User: The target is a lipocalin family protein from Bacteroidota.

Target sequence: MKNIACCLFFCFLISCANPYDATLLLGKWKTDSWIENDSGKKFNNKMDFNFSDAEHYEIDYGSEKEKGKYWISNDFLHTIEEGKAEKKVKIISMSKDTFVFEMNRTGTLETVTLLKQ

Starting nanobody, numbered sequentially like the target: QVQLVESGGGLVQAGGSLRLSCAASRSIFSDLDVGWYRQAPGKQRELVADITSSGIPDYADSVKGRFTIARDNAKNTAYLQMNSLKPEDTAVYYCNARSPKILGENLWGQGTQVTVSS

Backbone model:
């Protein structure tokens, strides 16, 4: 016996501390805005996410595509593109229709807002 | 290591033209979005023009119709053609090459001076 709660617990305690429900990500999302935080510059770049199941994602940047595995841990979305190093971005907010994350690109903070399709 | 080298700056009279070049040392340049920024003394760095890896340009309102951005991926080079130059275009011009991917490359050159005299 184990206390099933105890065995699940460490994962469960981490899960209980996680403010974000990853199932909200499932499906397709389009870029609504992409800005550089300090200047307020709006980038014209687009990224269309497809979280095709609980473990896999695809991103369409227009000129190229990225695919791999994803997960949420605490307030970070982690991705690992096939054959590449892991990346993580900070989740700012996530709801059934809006996903906002922040990334630090070599000392430059950028914020992306995606809308559920 | 990827390096960006700007060239083509200099002193020019108002109404004149200059062509800036931004050359990358490595072939990954074709995957990057390229932007030209400028910074005048006492001002913040501002975007002048950018061009996506697929060739879609965009311009700041202050330079539309006067400046043209282009890229030649075979030469790992981007260009900023600056026509009808005004004294307010005086600045250090910087090339930026930035990946459109999450957490991709973000590279800056050291800058080239453009001075427009009246």
């Amino acid at each position: 016996m184990k206390n099933i709660a105890c065995c699940l617990f460490f994962c469960f305690l981490i899960s209980c501390a996680n403010p974000y429900d990853a199932t909200l990500l499932l499906g397709k999302w389009k870029t609504d805005s992409w800005i550089e935080n300090d200047s307020g510059k709006k980038f014209n770049n687009k990224m269309d996410f497809n979280f095709s199941d609980a473990e896999h994602y695809e991103i369409d940047y227009g000129s190229e595509k990225e695919k791999g595995k994803y997960w949420i841990s605490n307030d970070f979305l982690h991705t690992i593109e096939e054959g590449k190093a892991e990346k993580k971005v900070k989740i700012i907010s996530m709801s059934k229709d809006t996903f906002v994350f922040e990334m630090n690109r070599t000392g430059t903070l950028e914020t992306v807002t995606l809308l559920k399709q | 290591q990827v390096q960006l080298v700007e060239s083509g700056g200099g002193l020019v009279q108002a109404g004149g033209s200059l062509r800036l070049s931004c050359a990358a040392s490595r072939s990954i340049f074709s995957d990057l979005d390229v932007g030209w920024y400028r910074q005048a003394p006492g001002k913040q760095r501002e975007l002048v023009a950018d061009i996506t890896s697929s060739g879609i340009p965009d311009y700041a309102d202050s330079v539309k119709g006067r400046f043209t951005i282009a890229r030649d991926n075979a030469k790992n080079t981007a260009y900023l053609q600056m026509n009808s130059l005004k004294p307010e275009d005086t600045a250090v011009y910087y090339c930026n090459a930035r990946s459109p991917k999450i957490l991709g490359e973000n590279l800056w050159g050291q800058g080239t001076q453009v001075t427009v005299s009246s």

All structures and binding effects discussed here are inferred by computation rather than observed.

For the first step, what does K101G in the binder's CDR3 do to its affinity?

Reply: It lowers the predicted affinity. The binder's K101 lies against the target's Y61 and E64 and forms a salt bridge with E64. Glycine can supply neither the packing nor the charge, and the variant has no reliable binding pose. The starting design remains the template for the next change.

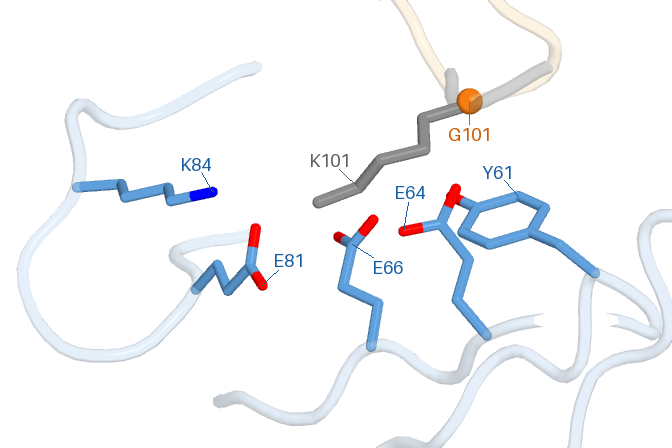
K101G near the target's Y61, E64 and E81, with the old side chain gray, the new one orange and target residues blue. Here and below, any dashes link polar atoms that lie close in one sampled model; a bond that most other predictions lack is treated as absent in the text.

User: With D31E in CDR1, does the binder become less sticky toward the target?

Reply: No, it is predicted to be about equally sticky. The binder's D31 sits near a like charge, the target's E64, while the longer E31 makes no consistent contact. Neither acid appears to contribute much, and the template keeps D31.

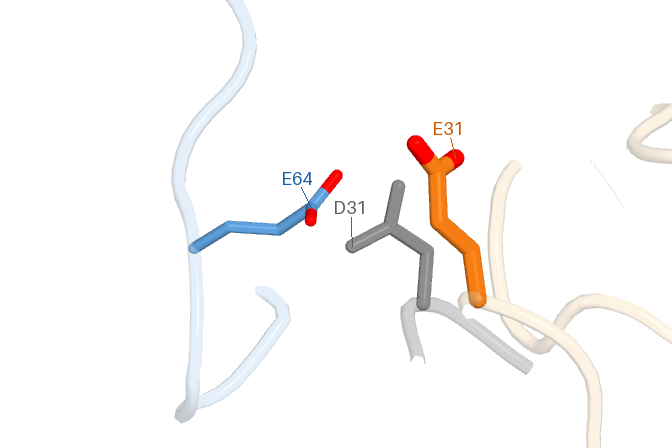
D31E shown with the target's E64.

User: For I102Q in CDR3, which way does binding move?

Reply: Downward, by the prediction. The binder's I102 nestles among the target's M47, F49, F101 and M103, while its backbone hydrogen bonds to Y61 and K87. With glutamine, no dependable pose emerges. A polar amide is probably a poor match for this largely hydrophobic pocket, and the change is dropped.

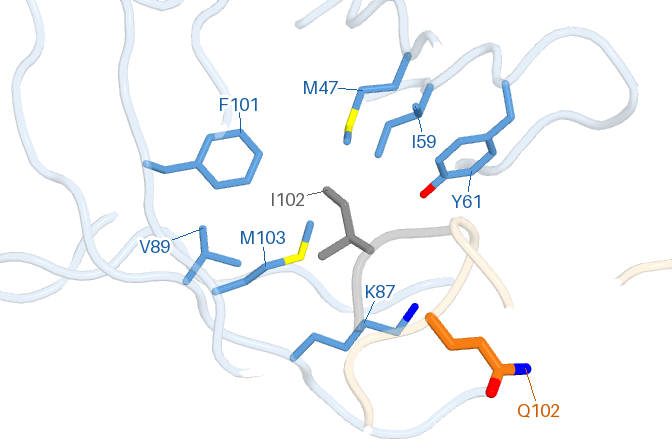
I102Q laid onto the template's pose, near the target's M47, I59, V89 and F101.

User: Would you classify I102K as affinity-enhancing, affinity-reducing or neutral?

Reply: Affinity-reducing, as modelled. The isoleucine's hydrophobic contacts again give way to an uncertain pose. Burying lysine's charge means stripping water from it, a cost this pocket probably cannot repay. I102 stays.

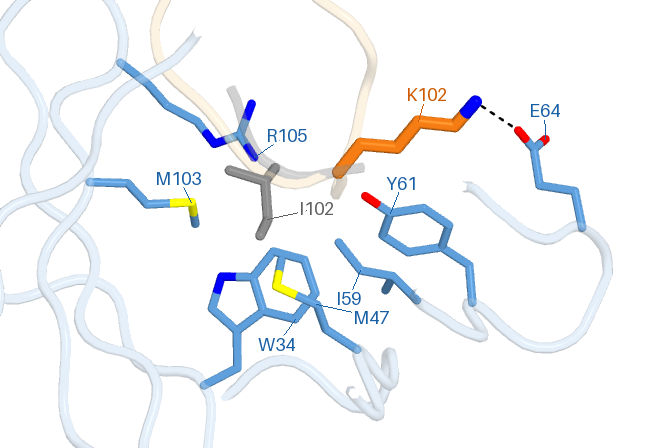
I102K with the target's M47, I59, Y61 and M103.

User: Would L103E, the next position in CDR3, bind more weakly than the template, or more strongly?

Reply: More strongly, the prediction suggests. The binder's L103 rests on the target's K87, V89 and M103. Glutamate preserves those contacts and adds a hydrogen bond to the backbone of the target's N104. An acid may also suit the positive surroundings of K87, though no salt bridge appears. Next door, the binder's I102 shifts from F101 and M103 toward I59 and V89. This variant becomes the template.

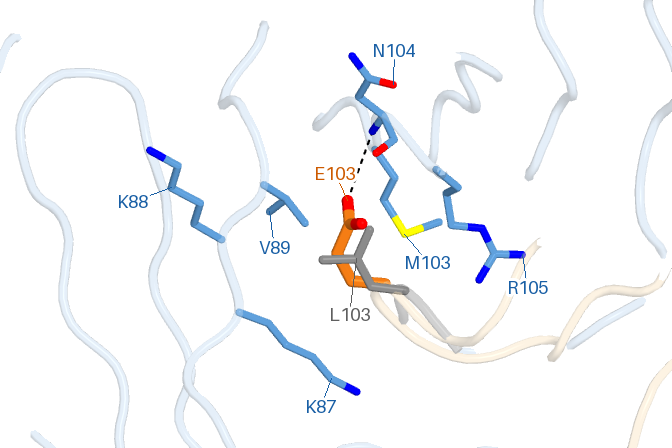
L103E beside the target's K87, V89, M103 and N104.

User: What does S99D in CDR3 do to affinity?

Reply: It sharply lowers the predicted affinity. The binder's S99 hydrogen bonds to the target's R105 through its backbone, and with aspartate the complex has no credible pose. Aspartate has the same backbone groups, so the contacts do not explain the loss; the loop's shape may be disturbed. The template keeps S99.

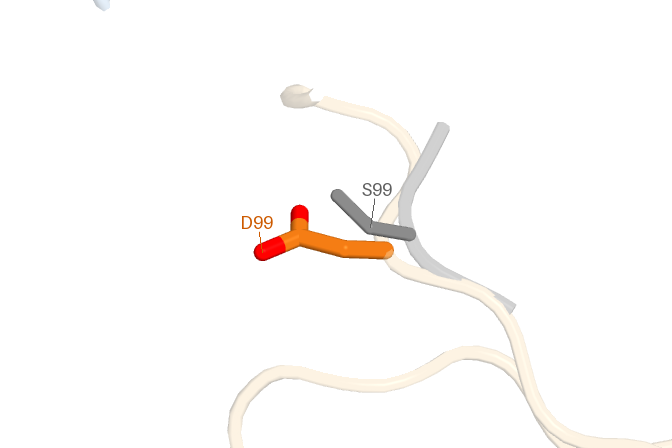
S99D laid onto the template's pose, with no target residue close enough to be drawn.

User: With R98L and S99W together in CDR3, does the binder become less sticky?

Reply: Yes, far less sticky in the prediction. The binder's R98 leans on the target's F43 and forms a salt bridge with E110, despite the nearby positive R105. Leucine removes the charge, tryptophan adds considerable bulk at 99, and the model no longer settles on a pose. Either change could be responsible, and neither is kept.

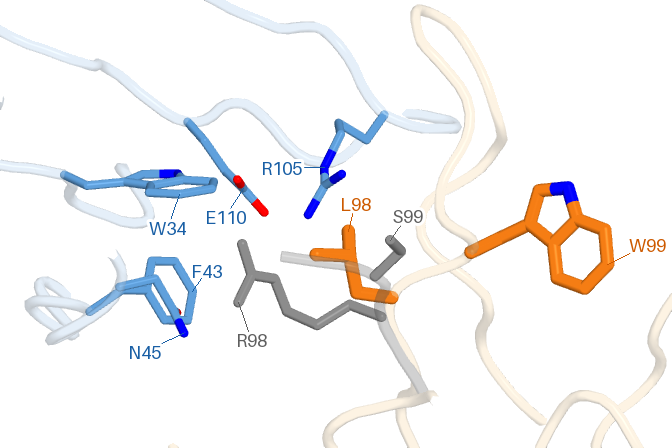
R98L and S99W laid onto the template's pose, near the target's F43, R105 and E110.

User: For P100G with I102L, both in CDR3, what is the direction of any change in binding?

Reply: No real shift is predicted. The binder's P100 rests against the target's N45, which glycine only grazes. L102 retains the isoleucine's pocket contacts and also reaches the target's T79 and F101. Elsewhere, the salt bridge from the binder's D50 to the target's K41 disappears, as do hydrogen bonds to R105 and T108. Gains and losses may cancel, and the template stands.

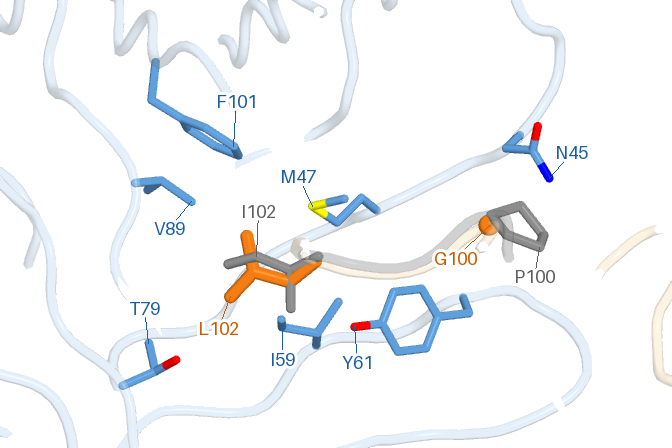
P100G and I102L with the target's N45, M47, T79 and F101.

User: How would you classify the CDR3 pair K101W and N106Y?

Reply: As strongly affinity-reducing, by computation. Tryptophan cannot replace the salt bridge from the binder's K101 to the target's E64. Tyrosine displaces the binder's N106, whose compact amide hydrogen bonds to the target's T108 and the backbone of R105. No trustworthy pose remains, and the two effects cannot be separated. Both changes are discarded.

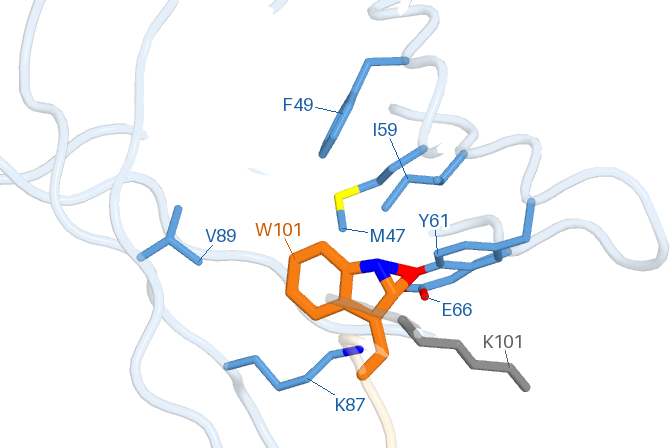
K101W with the target's M47, F49, Y61 and E66.

User: Would K101N alone bind more weakly or more strongly?

Reply: Much more weakly, according to the model, which finds no convincing pose. Asparagine is polar but short and uncharged, so it probably cannot both lie along the target's Y61 and pair with E64 as lysine does. K101 stays.

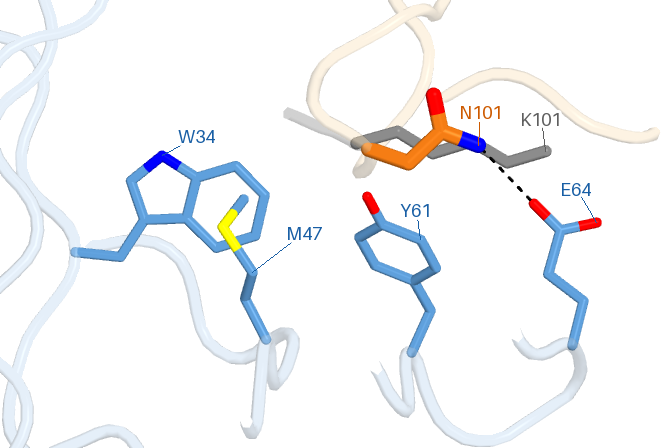
K101N near the target's W34, Y61 and E64.

User: And what does K101I do to affinity?

Reply: It greatly lowers the predicted affinity, again leaving the pose unresolved. Isoleucine offers a hydrocarbon surface for the target's Y61 but no charge for E64. Taken with glycine and asparagine, this suggests that the position needs lysine's combination of reach and positive charge. The template keeps it.

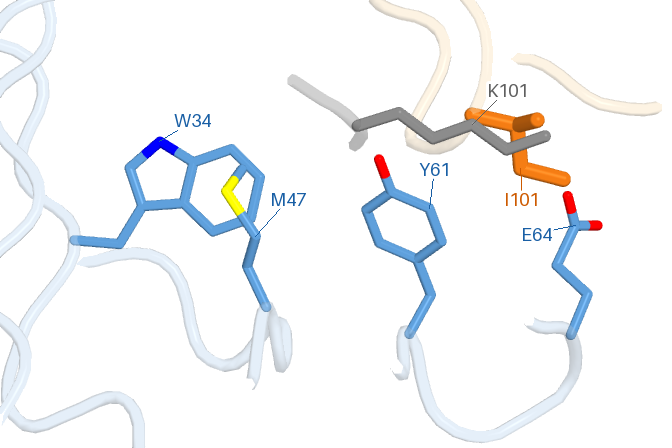
K101I laid onto the template's pose, near the target's Y61 and E64.

User: With R98Y and I102L, does the binder become less sticky?

Reply: Yes, it is expected to be less sticky. Y98 still touches the target's F43 but loses arginine's salt bridge to E110. L102 stays in the pocket, exchanging V89 for F101 and M103. The binder's K101 and N106 also lose hydrogen bonds to the target's R105 and T108, respectively. Since leucine was tolerated alongside P100G, R98Y is the likelier cause, though it is not tested alone. Neither change is carried forward.

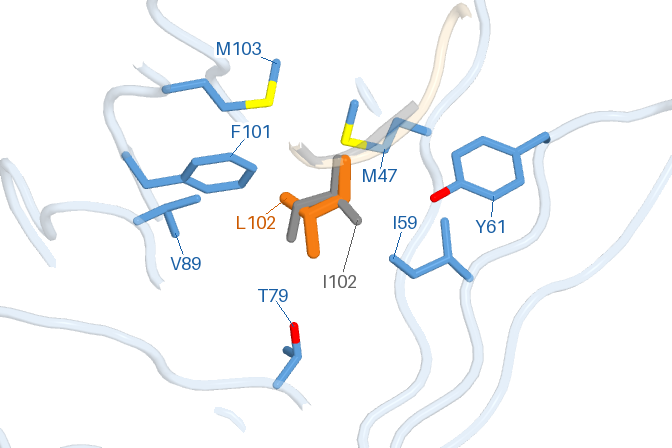
I102L among the target's M47, I59, F101 and M103.

User: For I102F with E103F, which way does binding go?

Reply: Neither way appreciably, in the prediction. F102 extends the pocket packing to the target's T79, K87 and F101, but gives up the backbone hydrogen bond to K87. F103 loses the glutamate's contact with V89 and its hydrogen bond to N104. The pocket evidently has room for a ring, though any benefit may be offset by these losses. The template is unchanged.

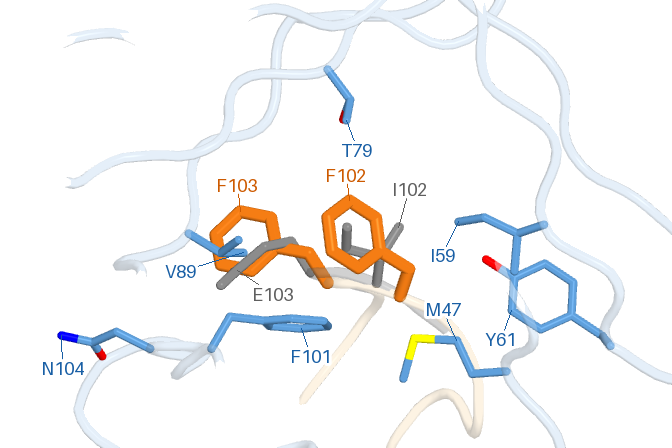
I102F and E103F near the target's I59, T79, V89 and N104.

User: Is I102Y with E103D affinity-enhancing, affinity-reducing or neutral?

Reply: Affinity-enhancing, as computed. Y102 keeps the isoleucine's contacts, including the backbone hydrogen bonds, and adds packing with the target's Y61, T79, K87 and F101. It also hydrogen bonds to T79, suggesting that its hydroxyl finds a polar partner within the hydrophobic pocket.

The shorter D103 remains against the target's K87 and V89 but lets go of M103 and N104, while the binder's E105 gains a backbone hydrogen bond to the target's R105. The credit belongs to the pair, and both changes enter the template.

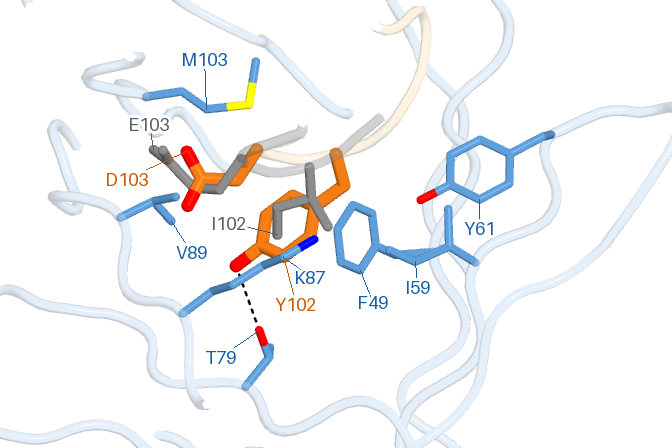
I102Y and E103D among the target's F49, I59, T79, K87 and V89.

User: Would Y102K bind more weakly than this template, or more strongly?

Reply: More weakly, the model indicates. Lysine enters the pocket and even hydrogen bonds to the target's T79, but it loses the ring's packing on Y61, T79, K87 and F101 and the backbone bond to K87. That hydrogen bond to T79 apparently cannot make up for thinner packing and a buried charge. Y102 stays.

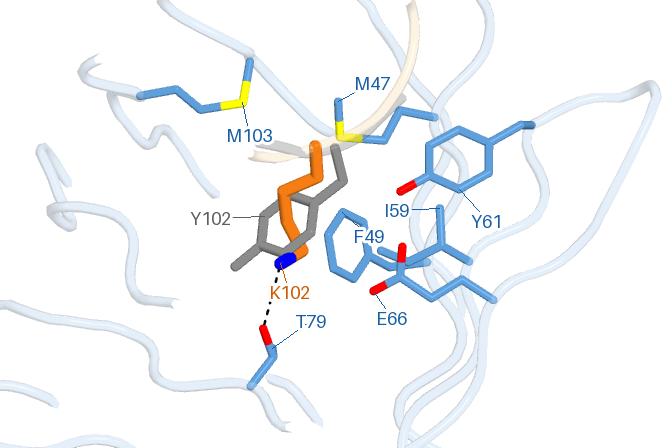
Y102K with the target's M47, F49, I59 and T79.

User: What does Y102W do to affinity?

Reply: It lowers the predicted affinity by a large margin. Tryptophan packs widely, reaching the target's L77 and M103, and hydrogen bonds to E66. However, it loses tyrosine's hydrogen bond to T79 and the backbone bonds to Y61 and K87. The binder's D103 and E105 lose contacts too. The larger ring probably pushes the loop out of position, and new contacts elsewhere with the target's E36 and N45 do not compensate. The template keeps tyrosine.

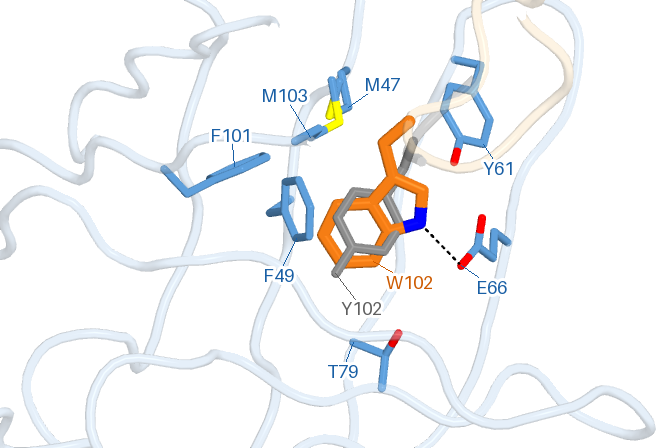
Y102W among the target's M47, Y61, E66, T79 and F101.

User: With P100L, does the binder become less sticky?

Reply: No, it is predicted to become stickier. In this template the binder's P100 only brushes the target's W34, N45 and Y61. Leucine packs against N45, and the binder's R98 gains contact with the target's R105. A longer side chain may fill the space better, and removing proline's backbone constraint may help the loop settle. P100L joins the template.

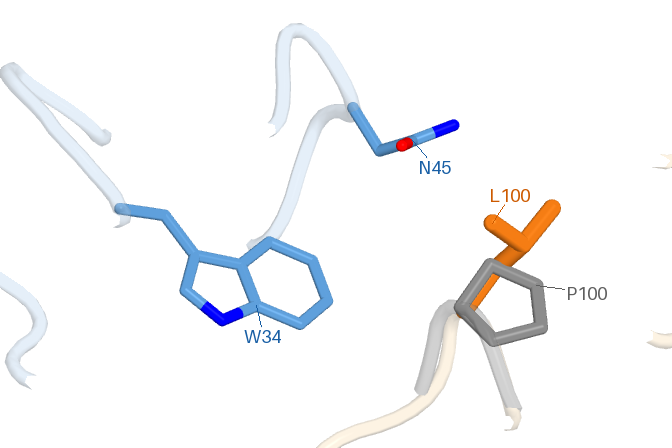
P100L beside the target's W34 and N45.

User: For N106D, what is the direction of any change in binding?

Reply: Steeply downward, as predicted. The binder's N106 packs against the target's R105 and hydrogen bonds with R105, T106 and T108, whereas aspartate hardly meets that loop. It is similar in size but lacks the amide's hydrogen bond donor, which may be what matters.

The binder's framework residues Y37 and L47 also lose contact with the target's E36 and K41. New interactions, including a salt bridge from the binder's K101 to the target's E81, do not make up the difference. N106 stays.

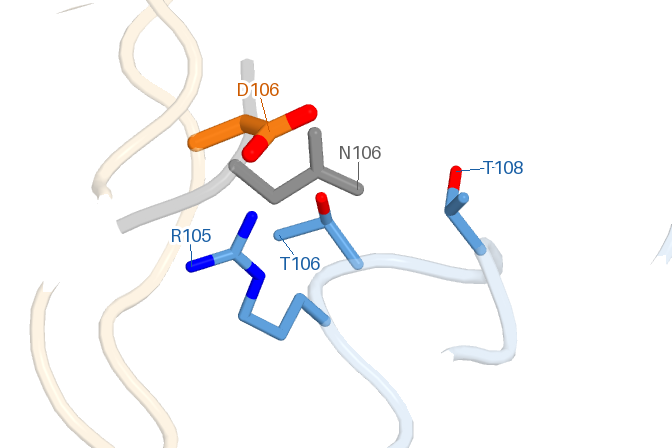
N106D next to the target's R105, T106 and T108.

User: How would you classify S99V with Y102F?

Reply: Affinity-reducing, in the prediction. V99 preserves the backbone hydrogen bond to the target's R105. F102 preserves tyrosine's packing and backbone bonds but, without a hydroxyl, loses the hydrogen bond to T79. That loss is a plausible cause, although valine could also strain the loop. Neither change is kept.

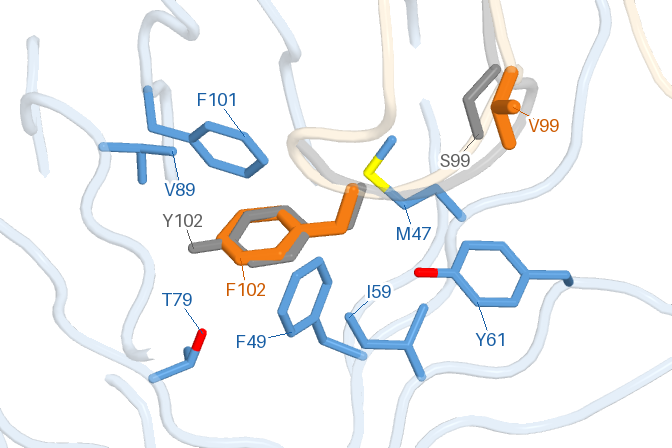
S99V and Y102F with the target's F49, I59, T79 and F101.

User: Which design comes out best overall?

Reply: The one carrying P100L, I102Y and L103D relative to the start. It is predicted to bind far better than the starting nanobody, with a confidently modelled interface.

Final sequence: QVQLVESGGGLVQAGGSLRLSCAASRSIFSDLDVGWYRQAPGKQRELVADITSSGIPDYADSVKGRFTIARDNAKNTAYLQMNSLKPEDTAVYYCNARSLKYDGENLWGQGTQVTVSS

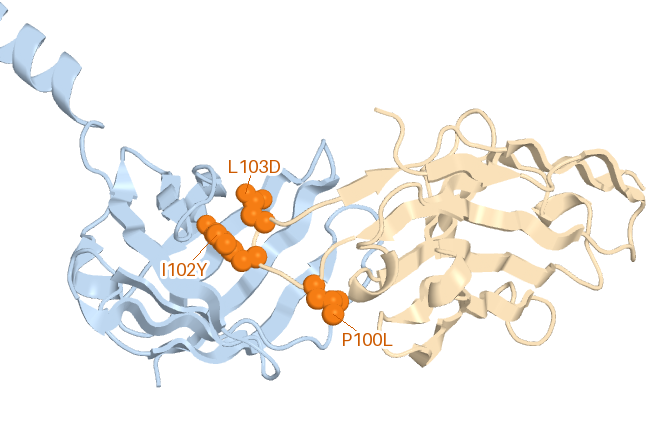
The whole final complex, with the target pale blue, the binder pale orange and the side chains that differ from the start as orange spheres.

User: So what does this target want from a binder?

Reply: The predictions favor a CDR3 that fills the target's hydrophobic pocket while keeping its backbone hydrogen bonds. Tyrosine suits binder position 102, packing among the target's M47, F49, I59, V89 and F101 and hydrogen bonding to T79. Beside it, they favor an acid at 103, against the target's K87 and V89, and leucine at 100, against N45.

They also favor keeping the binder's K101 for the target's Y61 and E64, R98 for F43, E36 and E110, and N106 for R105, T106 and T108. Serine remains the safest choice at 99. Outside CDR3, the binder's Y37, L47, D50 and W108 add contacts with the target's E36, K41 and T108, though none is tested by a change.

The predictions argue against glutamine, lysine or the bulkier tryptophan at 102, an acid at 99 or 106, and giving up the positive charge at 101 or, less certainly, at 98.